# A minibinder against a helical patch of a bifunctional kinase

The site on the Planctomycetaceae bifunctional hydroxymethylpyrimidine kinase/phosphomethylpyrimidine kinase posed a problem of mixed chemistry. Its helices presented alanines and larger hydrophobic side chains among charged and polar neighbours, so a binder had to cover nonpolar surface while leaving those charges paired or solvated. All structures and binding effects here were computed rather than measured, and may be mistaken.

Target sequence: MILVAGVSPAWQQIMEFDGIATGEVNRARCVTWCASGKVLNVALALRSLTARFPSGSVCHPHVMSLLGGWSGAAIQSELDALGLASTWLQVDVPTRVCTTLLDAGQAVTTELIENSGHIDLSLAREFQDLVIDQARSAEFVVLTGSIPANFPDTWYAELLEQIRAPVLLDFRGPQLRACLPHRPRVVKPNREELAATVGRSLPTRDDVLTAMRELNTLGADWVVVSGGPEEILVTSANDFRAVQPPVVDNVVNPIGCGDCLAAGIALGLTRGDDLWASLAIGIQAATDNVQQLLPARCQSIEP

Starting 73-residue minibinder: MLLVKFAGGNSAILDDDEVEKIREFYASFKLLIDDRSDRRMVRFYLMFFGRKLASRHDLSPDDDLEVVEVIKL

Modelled complex:
Amino acid sequence: MILVAGVSPAWQQIMEFDGIATGEVNRARCVTWCASGKVLNVALALRSLTARFPSGSVCHPHVMSLLGGWSGAAIQSELDALGLASTWLQVDVPTRVCTTLLDAGQAVTTELIENSGHIDLSLAREFQDLVIDQARSAEFVVLTGSIPANFPDTWYAELLEQIRAPVLLDFRGPQLRACLPHRPRVVKPNREELAATVGRSLPTRDDVLTAMRELNTLGADWVVVSGGPEEILVTSANDFRAVQPPVVDNVVNPIGCGDCLAAGIALGLTRGDDLWASLAIGIQAATDNVQQLLPARCQSIEP
Amino acid sequence: MLLVKFAGGNSAILDDDEVEKIREFYASFKLLIDDRSDRRMVRFYLMFFGRKLASRHDLSPDDDLEVVEVIKL
């Protein structure tokens, strides 16, 4: 199975507008609620990909996270109805709510993000032990999403000390830097996350490439930097490629595109594909996602 | 036309219209996927449309539909 673990799921509110005026009363045409956040989006994208074709038990997702309160209960109810294999640790803090504003008039998406609340470090340790135990039967592990401000920067790195499966890492900053000595198979930052990880501004493409090569030298086998509709940059110790994702005419909701990219890469590598074929799966999954309202619950359109 | 053989022992014959749809879908990714085998092309397509293709060819979703061979007819 592919284990997907993280500590920052979200209960997502998606609000659609004909137009938004800052400082005014705005009324949505439609409001939709769904389970989201990086950890849930990666797992849901893997579910969508594996549901399209039988991939065997080695590729099936198992998601692990923290849930709390009314929003956590709503997430659990939705994912149970979808049949997503899951293990949850219950916490006293309500699961964060995030809001996506879709402005059809200006074709603009705005995200309002609630940060995760304080979580007891004994529960954080208990969750690590559960993830380590489940990872013993994993073919591939995805660790994704931010950690609460009270967690140590070594929190993810402590997991990697006990995990033998290949890993994809999708987070940022000192916590990502601490993981690099454990030789992650893939690290997948965006440009801003890369800058936060190396601790400096990256104004040029050459600055980005230098920072990516720095992460390779520090231990990452592959560095994949995404930029939404912009080119995807990929580096290893010995290789570099830039890939322009397809132009999409029907942009509905870009939320979860990076998570679909991570899911496709993890799926391809678990199937024994090289990085390039795995990246192609991820790019197509992200392209499908951007054309749909609900993050990571995408289907491809036949030509 | 392509003859596709699956690991579960079933097969499907893809007509020229289906093959053209598969080629159009694959064309955007041929720079990433160096091996231009018909097997890799069909396998990549089935990742996204395998259930729909199985339905069009009266294949059960419970069958092992991993692609083992593709033969040009």

Each variant was compared with the template, meaning the best design up to that point.

## The hydrophobic faces of the two helices

F25L+L32G ranked far worse than the starting design. On the binder's first helix, F25 had rested against target Q284 and P303, and L32 against target V243, W276 and A280. The variant could not be placed reliably. Both substitutions removed nonpolar bulk, and glycine can loosen a helix, so either could have been responsible.

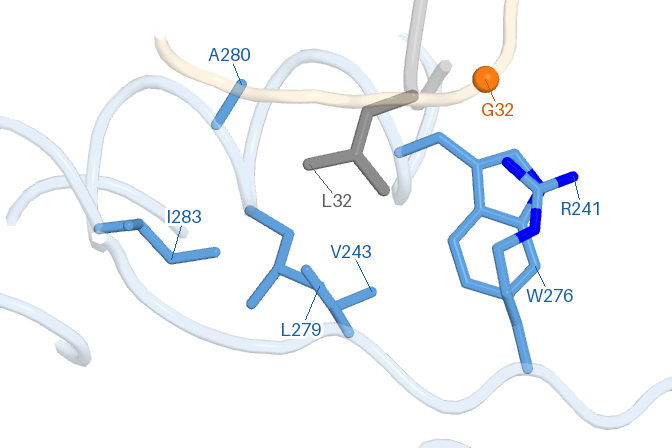
L32G, overlaid on the template's pose, near target V243, W276 and A280, with the old residue gray, the new one orange and the target's residues blue. Here and below, any dashes link polar atoms that lie close in one sampled model; the description keeps to bonds found in a majority of the models.

F25L+F49V+R51K was a poorer predicted binder. Besides altering binder F25, it changed the second helix, where F49 had lain along target S300, I301 and E302, and R51 had met target R52 through packing and a backbone hydrogen bond. No dependable pose emerged. Shrinking two aromatic side chains plausibly cost packing, though the lysine's share could not be separated.

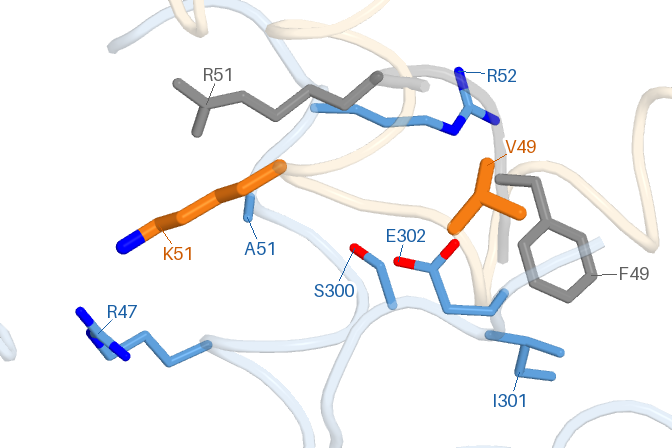
F49V and R51K with target A51, R52, S300, I301 and E302.

F29S was computed to be unfavorable. The binder's phenylalanine had covered target A280, I283 and Q284, whereas the serine variant had no well-defined position. A small hydroxyl side chain was probably a poor replacement on this largely nonpolar stretch of helix.

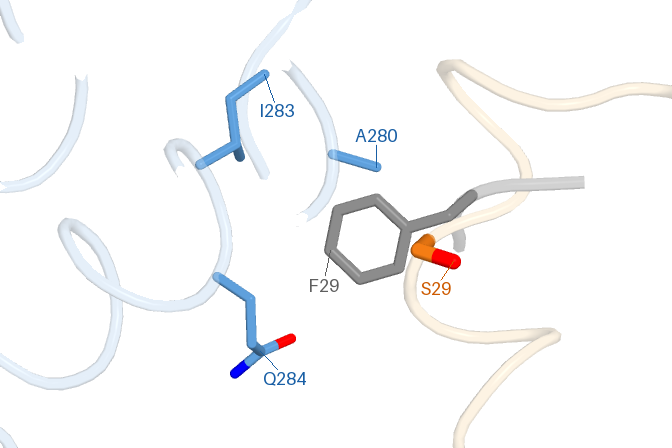
F29S beside target A280, I283 and Q284.

L46V was expected to hurt binding. Binder L46 had leaned on target F53, and with valine the docking became uncertain. Valine is shorter and less suited to helices, either of which might have mattered in this template.

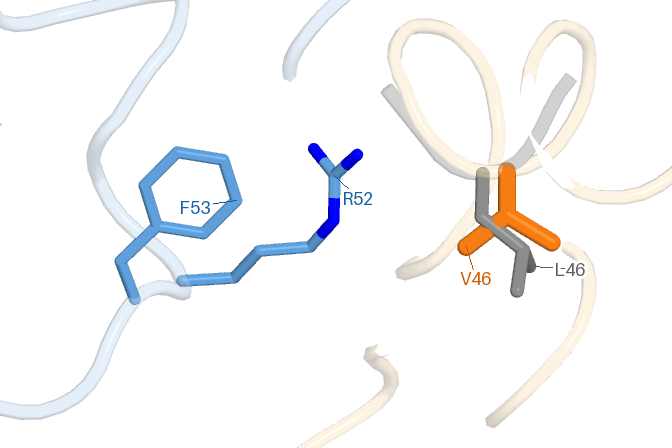
L46V beside target R52 and F53.

F25M+F29T+I33T was expected to be a much weaker binder. The two binder phenylalanines had shared target Q284, while I33, in the following loop, had covered target A277 and A280. The new contacts could not be assigned, but putting two polar threonines against nonpolar surface was a likely cost.

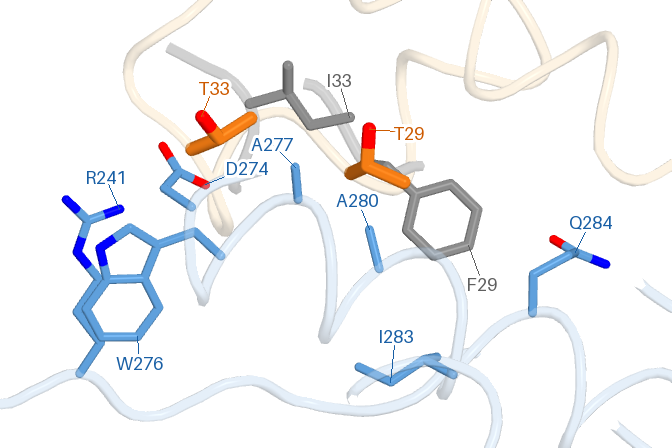
F29T and I33T with target A277, A280, I283 and Q284.

## The rim by the target's C terminus

K52H ranked far worse. Binder K52 had only grazed target S300 and E302, and the variant gave no trustworthy pose. Losing positive charge near a glutamate may have contributed, but such slight contacts did not explain so large an effect.

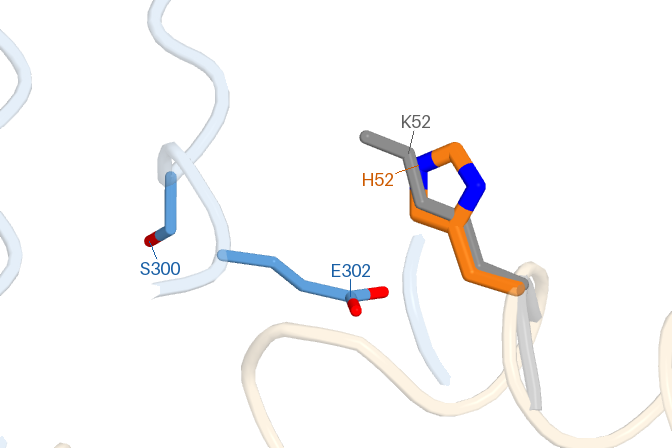
K52H, overlaid on the template's pose, near target S300 and E302.

The charge reversal K21E was computed to be strongly unfavorable. Binder K21 had scarcely reached target P303, and the glutamate variant's placement was unresolved. Repulsion from the target's acidic end was conceivable, although direct contacts offered little explanation.

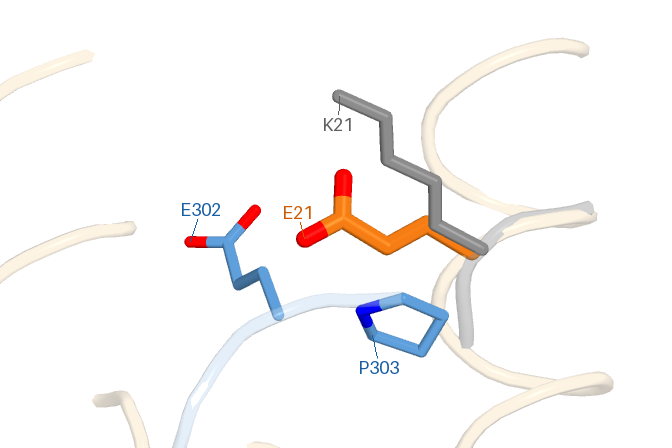
K21E, overlaid on the template's pose, near target E302 and P303.

## The central patch and its flanks

L32I+R51K was a much poorer predicted binder. Binder L32 had nestled among target V243, W276 and A280, with binder R51 against target R52. Both substitutions preserved general chemistry while changing shape, yet no convincing complex resulted, and neither could be blamed individually.

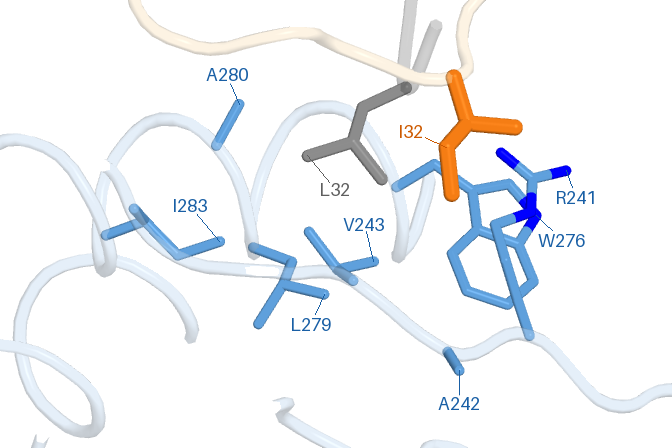
L32I, overlaid on the template's pose, among target V243, W276 and A280.

L32F alone was expected to hurt binding greatly. Where the binder's leucine had fitted against target V243, W276 and A280, a rigid ring may have been too bulky. Without a reliable pose, that crowding remained an inference.

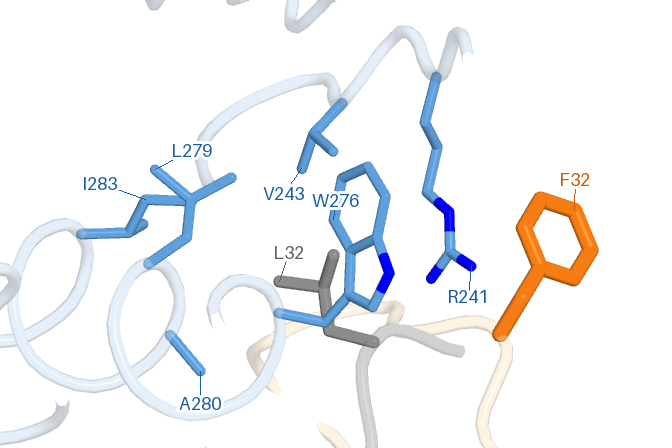
L32F, overlaid on the template's pose, among target V243, W276, L279 and A280.

With I33V+F48Y+R51Q, the design ranked far worse. Binder F48 had been surrounded by target L49, I281, Q284 and S300, where an added hydroxyl might have been costly to bury. The variant also shortened binder I33 and removed the charge of binder R51, and its uncertain placement left the cause open.

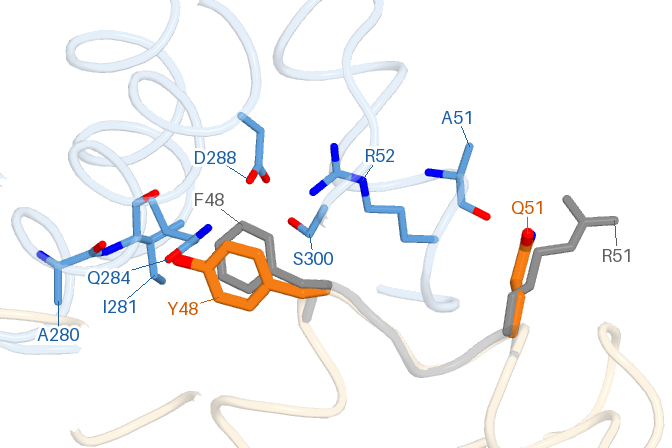
F48Y and R51Q, overlaid on the template's pose, with target R52, I281, Q284 and S300.

I33V+L65F was expected to be a weaker binder. These binder loop residues had touched separate patches, I33 at target A277 and A280, and L65 at target F53. No clear arrangement replaced those contacts. Reduced reach at one position or excess bulk at the other could have accounted for it.

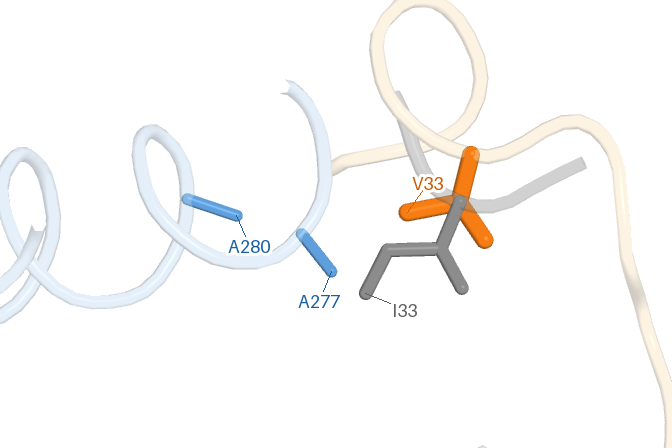
I33V beside target A277 and A280.

I33V+F44L was computed to be highly unfavorable. Binder I33 and F44 had converged on target A280, with F44 also touching target I281. The variant's binding mode was undetermined, but trimming both may have left the small alanine poorly covered.

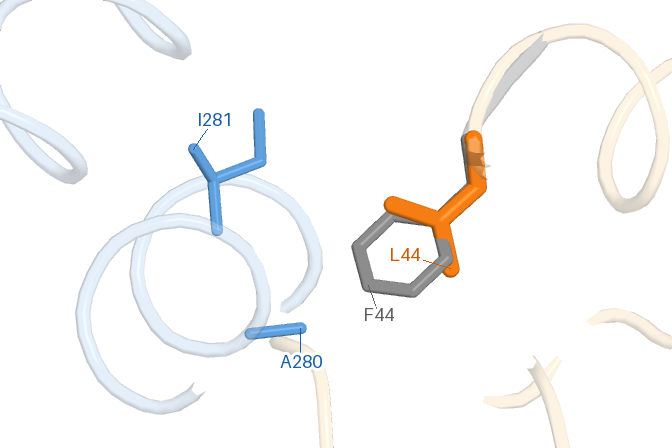
F44L, overlaid on the template's pose, beside target A280 and I281.

L32A ranked worse and left the starting design as the template. The model did not settle on a pose. A methyl group presumably could not span target V243, W276 and A280 as the binder's leucine had.

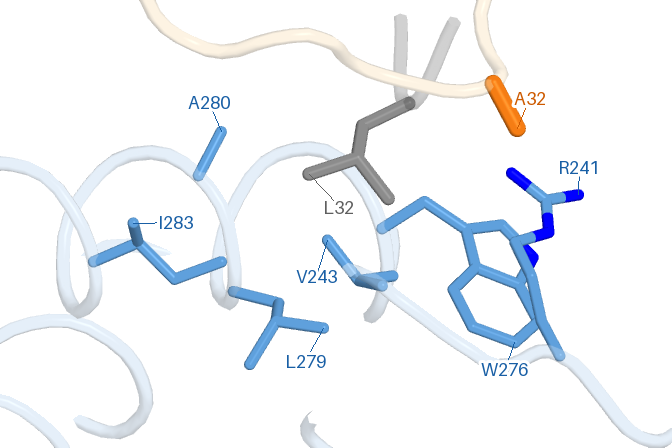
L32A, overlaid on the template's pose, among target V243, W276 and A280.

L31H was a better predicted binder and became the template. The backbone of binder L31 had hydrogen-bonded to target R241, whereas H31 held no consistent contact and that bond now came from binder L32. Binder R40 also gained a salt bridge to target D273, and binder G50 a backbone hydrogen bond to target R52. The benefit may therefore have come indirectly, through a change in seating.

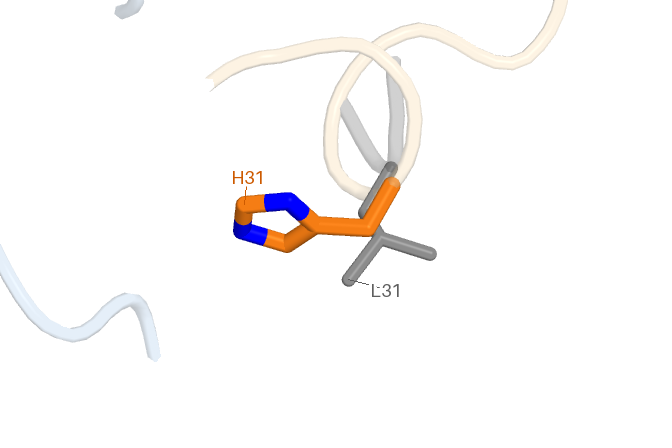
L31H on the binder, with no target residue near enough to be drawn.

L32I+M47V was computed to be favorable, and both substitutions were carried forward with H31. Binder I32 kept the backbone bond to target R241 and the packing against V243 and W276, but lost target L279 and A280. Binder M47 had reached target L49, L267, R271 and I281, of which valine retained only I281. A salt bridge from binder E66 to target R271 also disappeared.

These losses did not explain the improvement. L32I had ranked far worse alongside R51K in the starting design, so its accompanying substitution or the template apparently mattered.

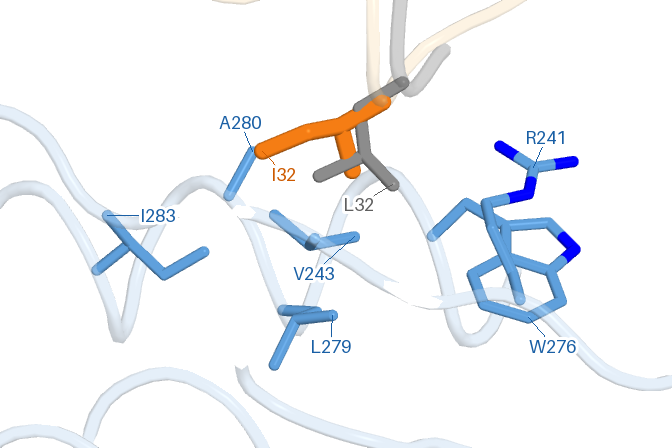
L32I among target R241, V243, W276, L279 and A280.

## The charged edges

E24K+R40M+L46V was expected to help binding, and all three substitutions entered the template. Binder E24 had touched target P303, while the lysine found no lasting partner. Binder R40 by then only brushed target D273, D274 and A277, and methionine stayed marginally near D273 and A277. At binder position 46, a glancing contact moved from target F53 to R52.

Elsewhere, binder E66 regained its salt bridge to target R271, although binder D34 approached the like-charged target D274. Removing a negative charge near the target's acidic end may have helped, but no substitution could be credited alone. L46V, unfavorable by itself earlier, was perhaps tolerated because the leucine's packing had already loosened.

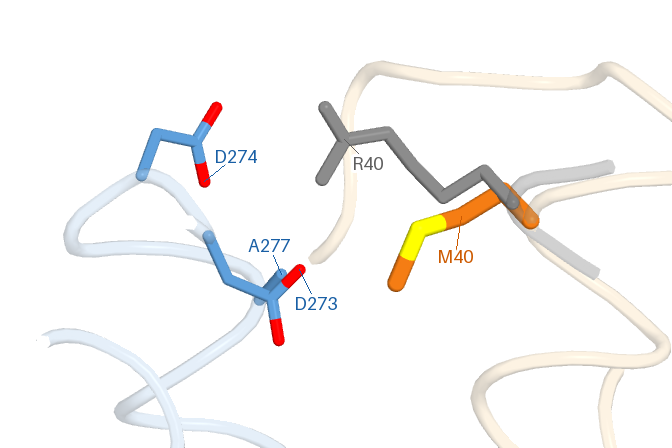
R40M near target D273, D274 and A277.

## The interface as a whole

The best design, E24K+L31H+L32I+R40M+L46V+M47V, ranked far better than the start and had a confidently predicted interface. In its model, binder H31 hydrogen-bonded to the backbone of target Q244, and binder D34 paired with target R241.

Final sequence: MLLVKFAGGNSAILDDDEVEKIRKFYASFKHIIDDRSDRMMVRFYVVFFGRKLASRHDLSPDDDLEVVEVIKL

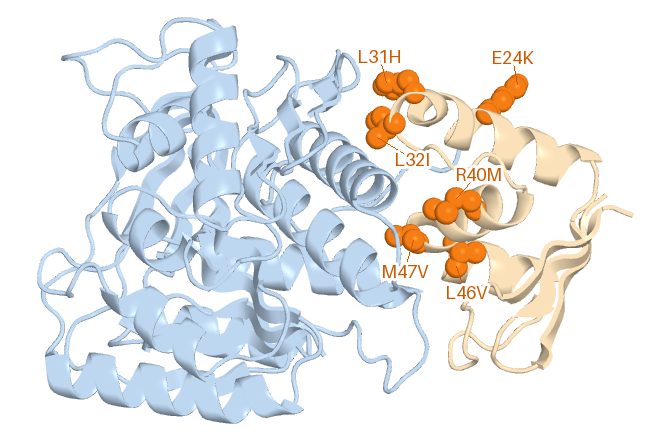
The final complex, with the target pale blue, the binder pale orange and side chains that differ from the start as orange spheres.

The predictions favored a broad hydrophobic face over target A280, I281 and Q284 and the nearby C terminus. The binder supplied it with phenylalanines at 25, 29, 44, 48 and 49 and isoleucine at 33, although only F29 among these was tested alone. Binder position 32 suited a medium aliphatic side chain: leucine, or isoleucine in the company of H31 and V47. Histidine was preferred to leucine at 31.

Around that face, the favored design paired binder D34, R43, R56 and E66 with target R241, D273, E302 and R271, respectively. The predictions argued against replacing the binder's K21 with glutamate or K52 with histidine, against very small or aromatic residues at 32, and against making the aromatic face smaller or more polar.